# Side-chain replacements in a minibinder against a C-type lectin domain

The target is a C-type lectin domain-containing protein from *Erpetoichthys calabaricus*. Its site combines a cluster of phenylalanines, a patch of tryptophan and methionine, and several charged side chains.

Target sequence: LAQSTKDYFVDLFCLIYSILVSRSFVWINRRMTWSKAMDYCRERNSNLISISSQVEQDAIAALVNTTNSTNVWLGLRQSRLFGFWFWIDEKPLSYEKWVHGPPSQLPASSPCAAMSQQNNFSWINVSCSETYSFICRYK

Starting minibinder, 91 residues: NLLNSKPDGGFSLSKDAMYNYRYLKKQRKREKAKGADTSVIDSKLRQLRFLMPLLREAGIKNPDDEDLQELKEYYEEYVEVPDDDDDFLLQ

In silico complex, binder last:
Amino acid sequence: LAQSTKDYFVDLFCLIYSILVSRSFVWINRRMTWSKAMDYCRERNSNLISISSQVEQDAIAALVNTTNSTNVWLGLRQSRLFGFWFWIDEKPLSYEKWVHGPPSQLPASSPCAAMSQQNNFSWINVSCSETYSFICRYK
Amino acid sequence: NLLNSKPDGGFSLSKDAMYNYRYLKKQRKREKAKGADTSVIDSKLRQLRFLMPLLREAGIKNPDDEDLQELKEYYEEYVEVPDDDDDFLLQ
Repeated sequence: LAQSTKDYFVDLFCLIYSILVSRSFVWINRRMTWSKAMDYCRERNSNLISISSQVEQDAIAALVNTTNSTNVWLGLRQSRLFGFWFWIDEKPLSYEKWVHGPPSQLPASSPCAAMSQQNNFSWINVSCSETYSFICRYK
Repeated sequence: NLLNSKPDGGFSLSKDAMYNYRYLKKQRKREKAKGADTSVIDSKLRQLRFLMPLLREAGIKNPDDEDLQELKEYYEEYVEVPDDDDDFLLQ
């Protein structure tokens, strides 16, 4: 009973946190290149989505799961100068959910990243010229 | 100069460099707060401050990776990179 009650509070906390996090996200059902999607969000005082934890990953994946989108842009770029990956909103890249791990070598042939529904919402590197729907994150 | 409107999602090198610089400055601050060594980050910030004027003056907006590699090699061959953090931020 005590363990069952504790599990209920943990589940409720995770649910409430996921709801609170998702209230700042707006899904944009328009396919754009990465750069245009980034500009779209920035023009609206928001950023192309970043993901800093498993909780955020689960919340975003749940949102994407309600869409027909196979891929959804992330605010994640590979530096064409240095090869490292970084969030465009400048948050630290401490949480990662790559399908096969990020490429770090140059040349950076596919320096943009998307969440892939068919890969269990894991991240793939892709050409920035692809067109996908995306999520803007407000403060 | 038509250095190629190469399709990289419309992301110019100057835009790349600006975002790299902003990210690296914040990462440097986070690493310093943890007492970690920042010498690799500092080297990249120095390269950005040196390379960007050269690219802008040459009119290179969307260099391919071969151009970027050549510029990095030029930087490494002809430019001594100071280890002094104070000079790094003011250059």

The binder's first helix lies across target Phe84 and Phe86, its second helix meets target Phe82, and its N-terminal loop reaches target Trp34, Met38 and Arg80. All structures and binding outcomes here come from computation, not from measurement.

Each design is compared with the reference, the best design up to that point. Residues belong to the binder unless marked as the target's.

## Design 1: Arg27

The model says arginine in place of Gln27 greatly weakens the interface. The glutamine, in the first helix, only grazes target Pro92, and the variant cannot be placed reliably on the target. So light a contact does not explain so large a loss. The starting design remains the reference.

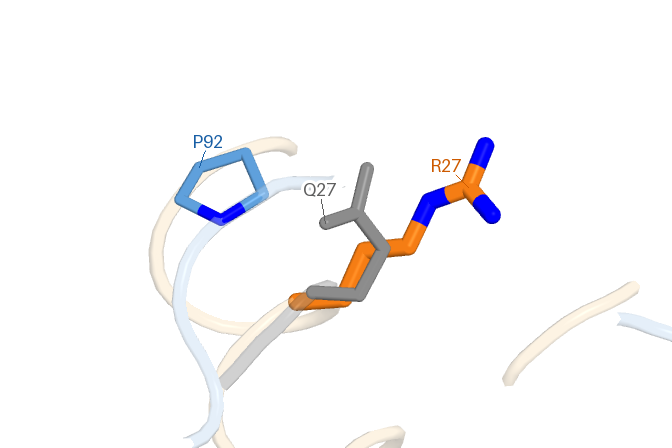
Arginine in place of Gln27 near target Pro92, with the old side chain gray, the new one orange and the target blue. In every panel, a dashed line is a polar contact in that particular model; only those that persist from model to model count as bonds in the text.

## Design 2: Ser22 and His30

The variant with serine in place of Arg22 and histidine in place of Arg30 is a weaker predicted binder than the reference and is dropped. Along the first helix, Arg22 forms a salt bridge with target Glu90, while Arg30 hydrogen-bonds to that residue's backbone and rests on target Pro92.

Ser22 offers a hydrogen bond instead of the salt bridge, and His30 hardly reaches the proline, although Gln27 takes over the backbone bond. Lost reach and charge may matter at either position.

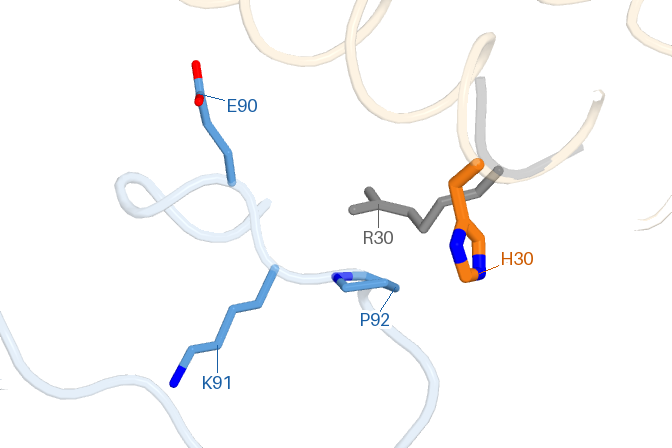
Histidine in place of Arg30, with target Glu90, Lys91 and Pro92.

## Design 3: Ile24

With isoleucine in place of Leu24, predicted recognition of the target is poorer, so leucine stays. Both touch target Phe84 from the first helix, and isoleucine also reaches target Phe82. However, Asn20 leaves target Phe84, and a backbone hydrogen bond to target Arg80 passes from Phe11 to Pro63. Isoleucine branches closer to the backbone, which may shift how the helix sits.

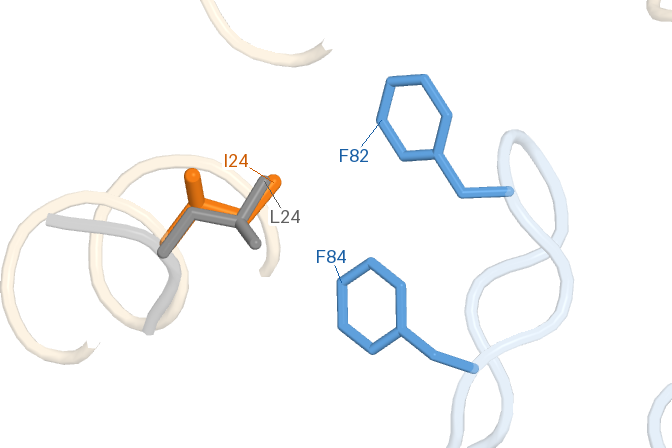
Isoleucine in place of Leu24, with target Phe82 and Phe84.

## Design 4: Trp11, Ala14 and Val20

With tryptophan in place of Phe11, alanine in place of Ser14 and valine in place of Asn20, predicted affinity improves. In the loop, the larger ring of Trp11 keeps the contacts with target Trp34, Met38 and Arg77 and extends to target Arg80 and Ile88.

In the first helix, Val20 exchanges asparagine's hydrogen bond to target Ser79 for broader nonpolar contact with target Phe82, Phe84 and Phe86, while Asp16 picks up the bond to the serine. Position 14 has no lasting contact in either form. Fuller hydrophobic packing is a plausible cause, but no single replacement can take the credit. All three enter the new reference.

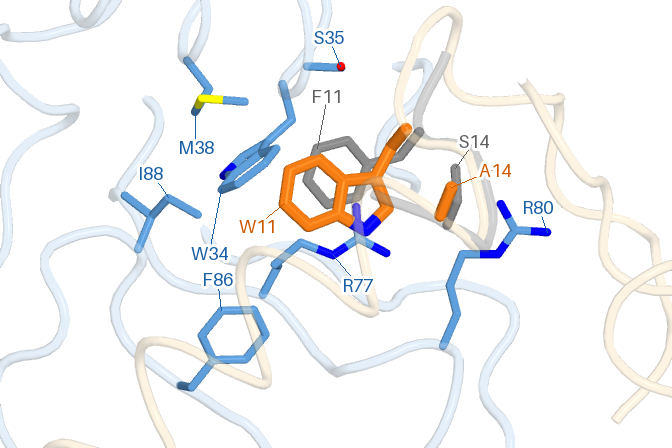
Tryptophan in place of Phe11 and alanine in place of Ser14, with target Trp34, Met38, Arg77, Arg80 and Ile88.

## Design 5: Asp11 and Phe23

The model says aspartate in place of Trp11, together with phenylalanine in place of Tyr23, weakens the interface. Asp11 hydrogen-bonds to target Ser35 and pairs with target Arg77, but gives up the ring's packing. Phe23 keeps the tyrosine's contacts with target Phe84, Phe86 and Glu90. This suggests that the new polar bonds do not repay the loss of the ring at 11. Neither replacement is kept.

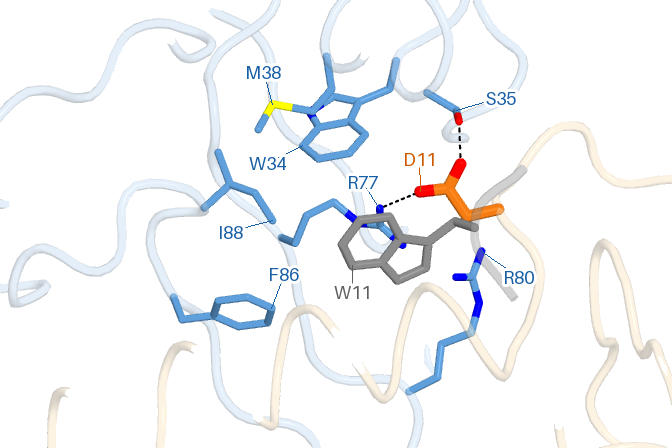
Aspartate in place of Trp11, with target Trp34, Ser35, Met38 and Arg77.

## Design 6: Ala59

The variant with alanine in place of Gly59 is a stronger predicted binder and becomes the reference. Neither residue, in the second helix, stays in contact with the target. Elsewhere, Ser5 gains hydrogen bonds to target Arg80, and Lys15 settles against target Met38. Alanine favors helices more than glycine does, so it may help indirectly by steadying the fold.

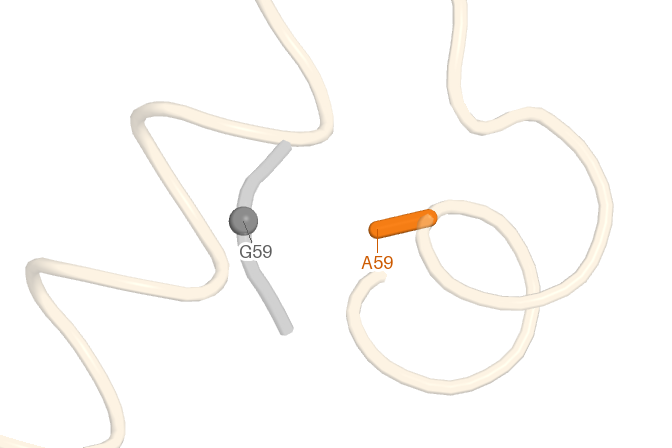
Alanine in place of Gly59, with the old binder laid onto the new pose and no target residue near enough to draw.

## Design 7: His44

With histidine in place of Lys44, predicted recognition is about the same, and the reference stands. Both side chains reach from the second helix to target Phe82 and Phe84. The histidine ring apparently serves about as well as lysine's hydrocarbon stem.

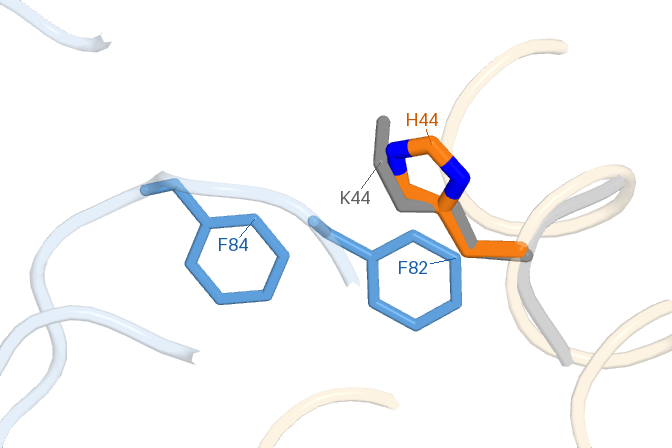
Histidine in place of Lys44, with target Phe82 and Phe84.

## Design 8: Ala16 and Ser23

With alanine in place of Asp16 and serine in place of Tyr23, predicted affinity falls sharply, and the pair is discarded. Asp16 hydrogen-bonds to target Ser79 and the backbone of target Arg80 and Leu81, while Tyr23 covers target Phe84 and Phe86. The variant yields no dependable bound structure. Its small side chains probably remove both a polar and an aromatic anchor from the first helix, though their effects cannot be separated.

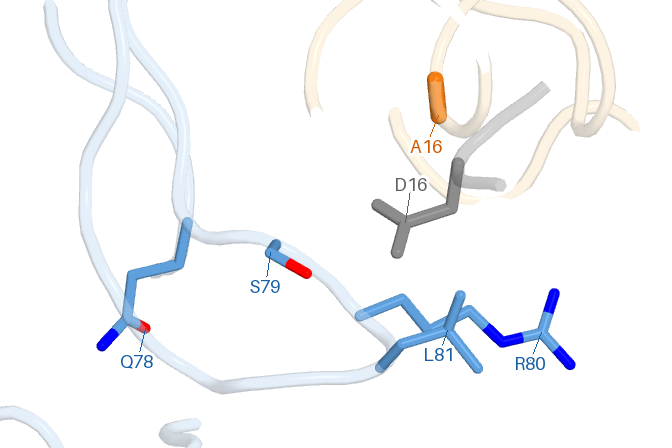
Alanine in place of Asp16, laid onto the earlier design's pose, with target Gln78, Ser79, Arg80 and Leu81.

## Design 9: Ala13 and Gln19

The model says alanine in place of Leu13, with glutamine in place of Tyr19, weakens the interface. In the first helix, Ala13 only brushes target Arg80 and Leu81, where leucine fits closely. Gln19 hydrogen-bonds to target Arg42 and touches target Phe86 and Ile88, but lacks the tyrosine's contact with target Met38. Both shed nonpolar surface, a likely cost, and neither is kept.

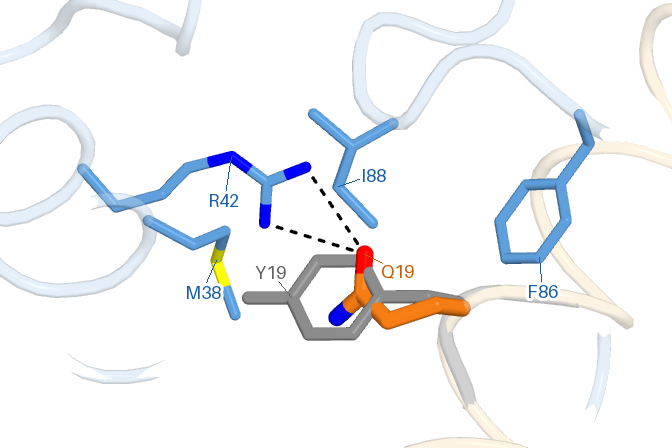
Glutamine in place of Tyr19, with target Met38, Arg42, Phe86 and Ile88.

## Design 10: Ile17, Ala19 and Ala51

The variant with isoleucine in place of Ala17 and alanine in place of both Tyr19 and Leu51 is a weaker predicted binder than the reference. Ile17 gains contact with target Leu81 as position 51, in the second helix, loses it. Ala19 touches target Phe86 but leaves target Met38, Arg42 and Ile88. This again hints that the tyrosine ring matters, although it is not replaced alone. The reference stands.

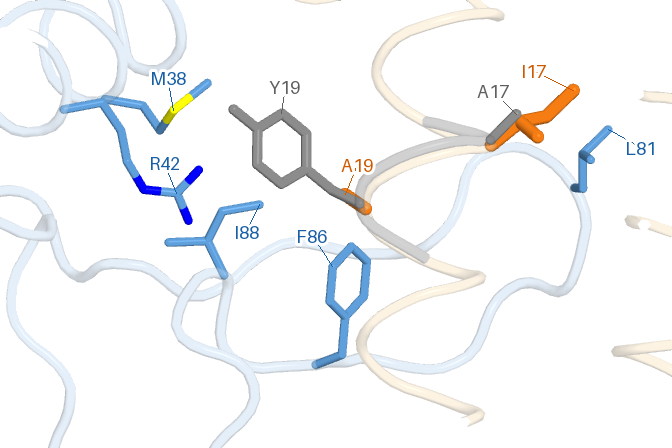
Alanine in place of Tyr19 and isoleucine in place of Ala17, with target Met38, Arg42, Leu81, Phe86 and Ile88.

## Design 11: Arg15 and Ser17

With arginine in place of Lys15 and serine in place of Ala17, predicted recognition is essentially unchanged, and neither is adopted. Arg15 preserves the salt bridge to target Asp39 while losing contact with target Met38. Ser17, like alanine, only skims target Leu81. Either positive side chain seems adequate opposite the aspartate.

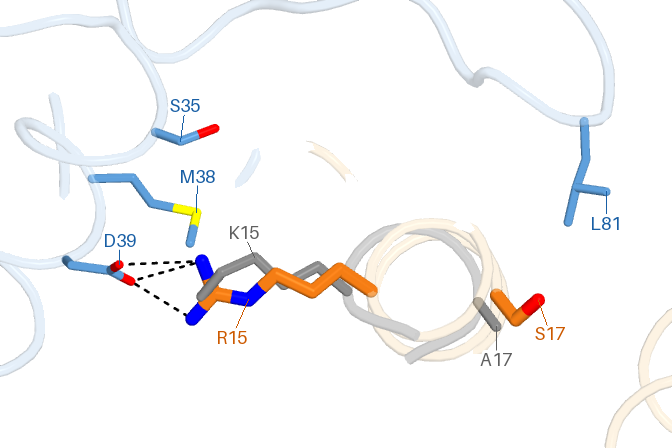
Arginine in place of Lys15 and serine in place of Ala17, with target Met38, Asp39 and Leu81.

## Design 12: Tyr11 and Trp30

With tyrosine in place of Trp11 and tryptophan in place of Arg30, predicted affinity stays about level. Tyr11 preserves the ring contacts with target Trp34, Met38, Arg77 and Arg80. Trp30 loses the arginine's hold on target Glu90 and Pro92, and Gln27 again supplies the bond to the glutamate's backbone. Arg30 thus looks replaceable in this setting. The reference is retained.

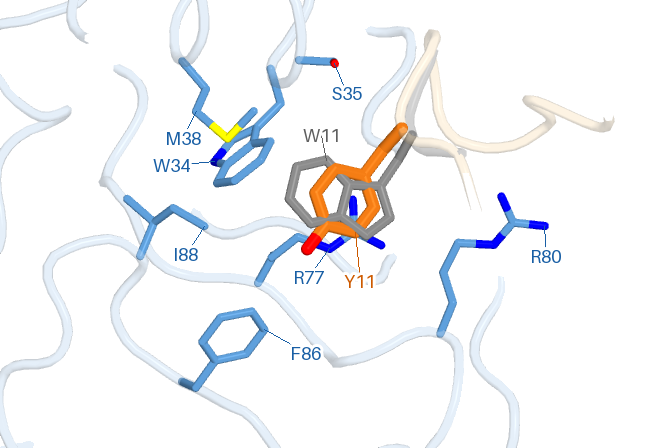
Tyrosine in place of Trp11, with target Trp34, Met38, Arg77 and Arg80.

## Design 13: Asn9, His11 and Gln12

The model says asparagine in place of Gly9, histidine in place of Trp11 and glutamine in place of Ser12 together greatly weaken the interface. The backbone bonds from Gly9 to target Thr33 and Ser129 vanish, as does all steady contact at position 11. Gln12 gains a hydrogen bond to target Arg80, but Ser5 and Pro7 let go of it. The loop appears dislodged, perhaps for want of glycine's flexibility or a more hydrophobic ring. None is kept.

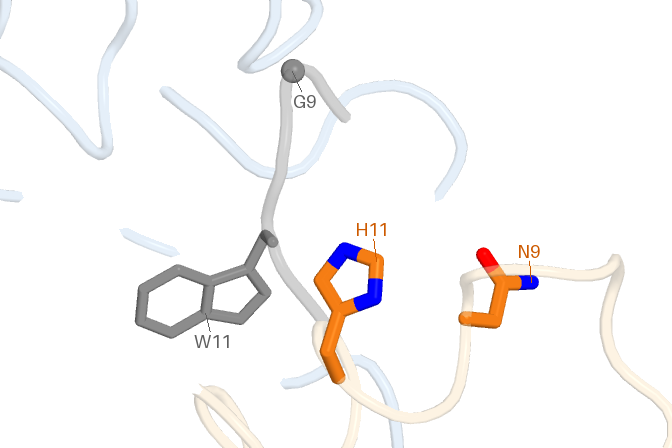
Histidine in place of Trp11 and asparagine in place of Gly9, with the old binder laid onto the new pose and no target residue near enough to draw.

## Design 14: Thr5

The variant with threonine in place of Ser5 is much like the reference in predicted binding and is not adopted. Both loop residues carry a hydroxyl and bond to target Arg80 through side chain and backbone, which probably explains the tolerance.

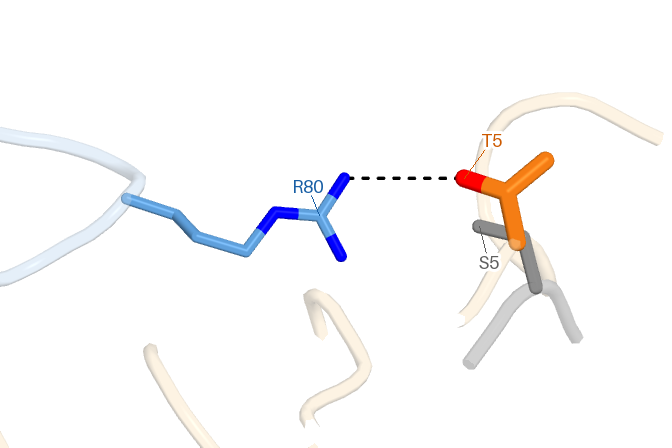
Threonine in place of Ser5, with target Arg80.

## Design 15: Asp7, Met44 and Leu72

With aspartate in place of Pro7, methionine in place of Lys44 and leucine in place of Lys72, predicted recognition is poorer. Asp7 trades proline's contact with target Arg80 for a salt bridge to target Arg77, and the loop releases target Thr33, Cys128 and Ser129. Met44 still meets target Phe82 and Phe84. Position 72, in the third helix, has no lasting contact before or after. The contacts single out no cause, and the reference stands.

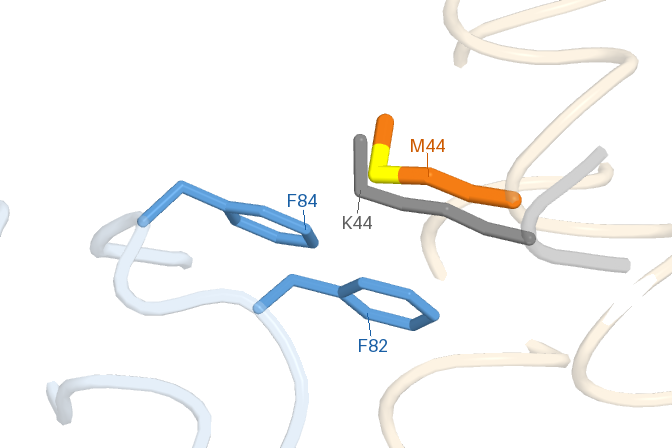
Methionine in place of Lys44, with target Phe82 and Phe84.

## Design 16: Phe11, Glu16 and Met44

With phenylalanine in place of Trp11, glutamate in place of Asp16 and methionine in place of Lys44, predicted affinity is about unchanged. Phe11 no longer lies against target Arg80 but keeps the other ring contacts. Glu16 retains aspartate's hydrogen bonds and adds a salt bridge to that arginine, while Met44 preserves lysine's packing. Small gains and losses may cancel. None is carried forward.

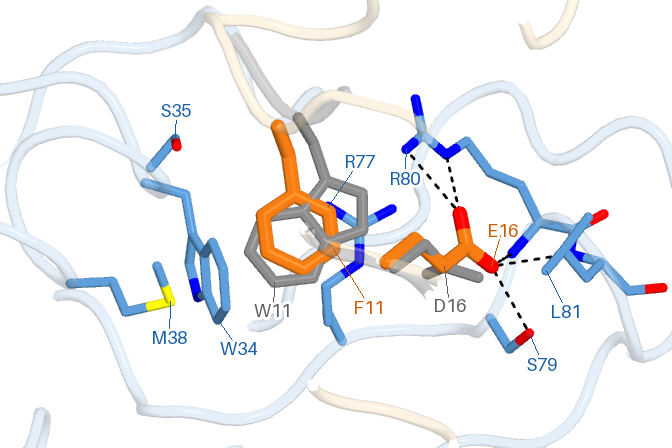
Phenylalanine in place of Trp11 and glutamate in place of Asp16, with target Trp34, Met38, Ser79, Arg80 and Leu81.

## Design 17: Asp7 and Tyr20

The model says aspartate in place of Pro7, with tyrosine in place of Val20, leaves the interface about as strong, so the reference stays. Asp7 pairs with target Arg77 while still touching target Arg80. Tyr20 keeps valine's contacts except with target Phe84, suggesting room for a ring. The loop again releases target Thr33, Cys128 and Ser129, so that loss alone is unlikely to explain design 15.

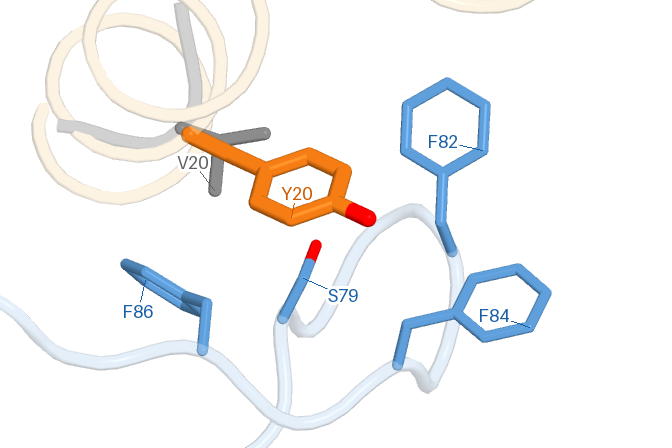
Tyrosine in place of Val20, with target Ser79, Phe82, Phe84 and Phe86.

## Design 18: Glu16 and His44

The variant with glutamate in place of Asp16 and histidine in place of Lys44 is a stronger predicted binder and becomes the reference. Glu16 keeps the bonds to target Ser79, Arg80 and Leu81, and His44 stays against target Phe82 and Phe84. Asp8 gains a salt bridge to target Arg80 as Ser5 releases it, and Leu51 leaves target Leu81.

Since His44 alone makes little difference, the gain probably involves the longer Glu16, possibly in concert with histidine. Glu16 brings no net gain in design 16, so its setting seems to matter.

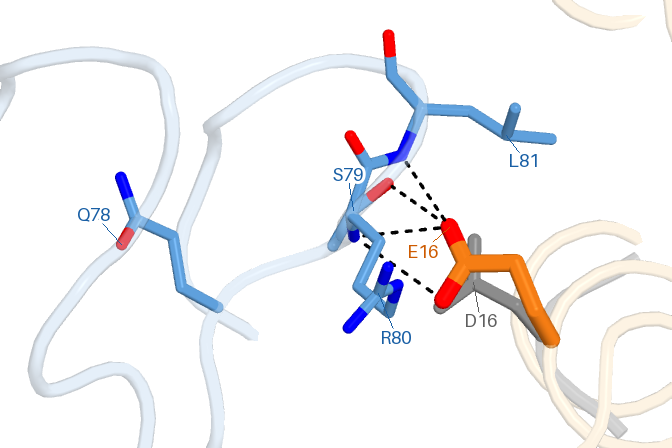
Glutamate in place of Asp16, with target Gln78, Ser79, Arg80 and Leu81.

## What the target wants from a binder

Design 18 is the best overall and is predicted to bind far better than the start. It carries Trp11, Ala14, Glu16, Val20, His44 and Ala59.

Final sequence: NLLNSKPDGGWSLAKEAMYVYRYLKKQRKREKAKGADTSVIDSHLRQLRFLMPLLREAAIKNPDDEDLQELKEYYEEYVEVPDDDDDFLLQ

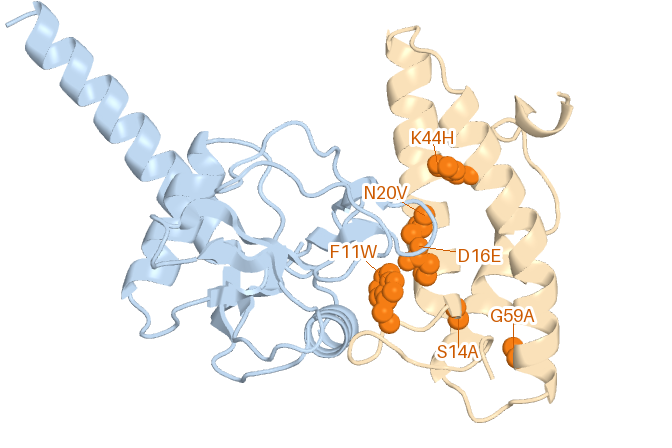
The whole final complex, with the target pale blue, the binder pale orange and side chains that differ from the start as orange spheres.

The predictions favor a hydrophobic aromatic ring at binder position 11, against target Trp34, Met38 and Arg77. Tryptophan serves, and designs with tyrosine or phenylalanine keep pace. At 16 they favor an acidic side chain that bonds to the target's Ser79 to Leu81 segment, with glutamate alongside His44 faring best.

Around target Phe82, Phe84 and Phe86, the favored surface is nonpolar or aromatic: valine or tyrosine at 20, a ring at 23, leucine at 24 and a side chain able to pack at 44. Nearby, the best design keeps Tyr19 over target Met38 and Ile88, with positive charges at 15 facing target Asp39 and at 22 and 26 facing target Glu90. Away from the interface, alanine is preferred to glycine at 59.

The predictions argue against arginine at 27, isoleucine at 24, and combinations that put small or more polar side chains at 11, 19 or 23 or strip the charge from 16 or 22.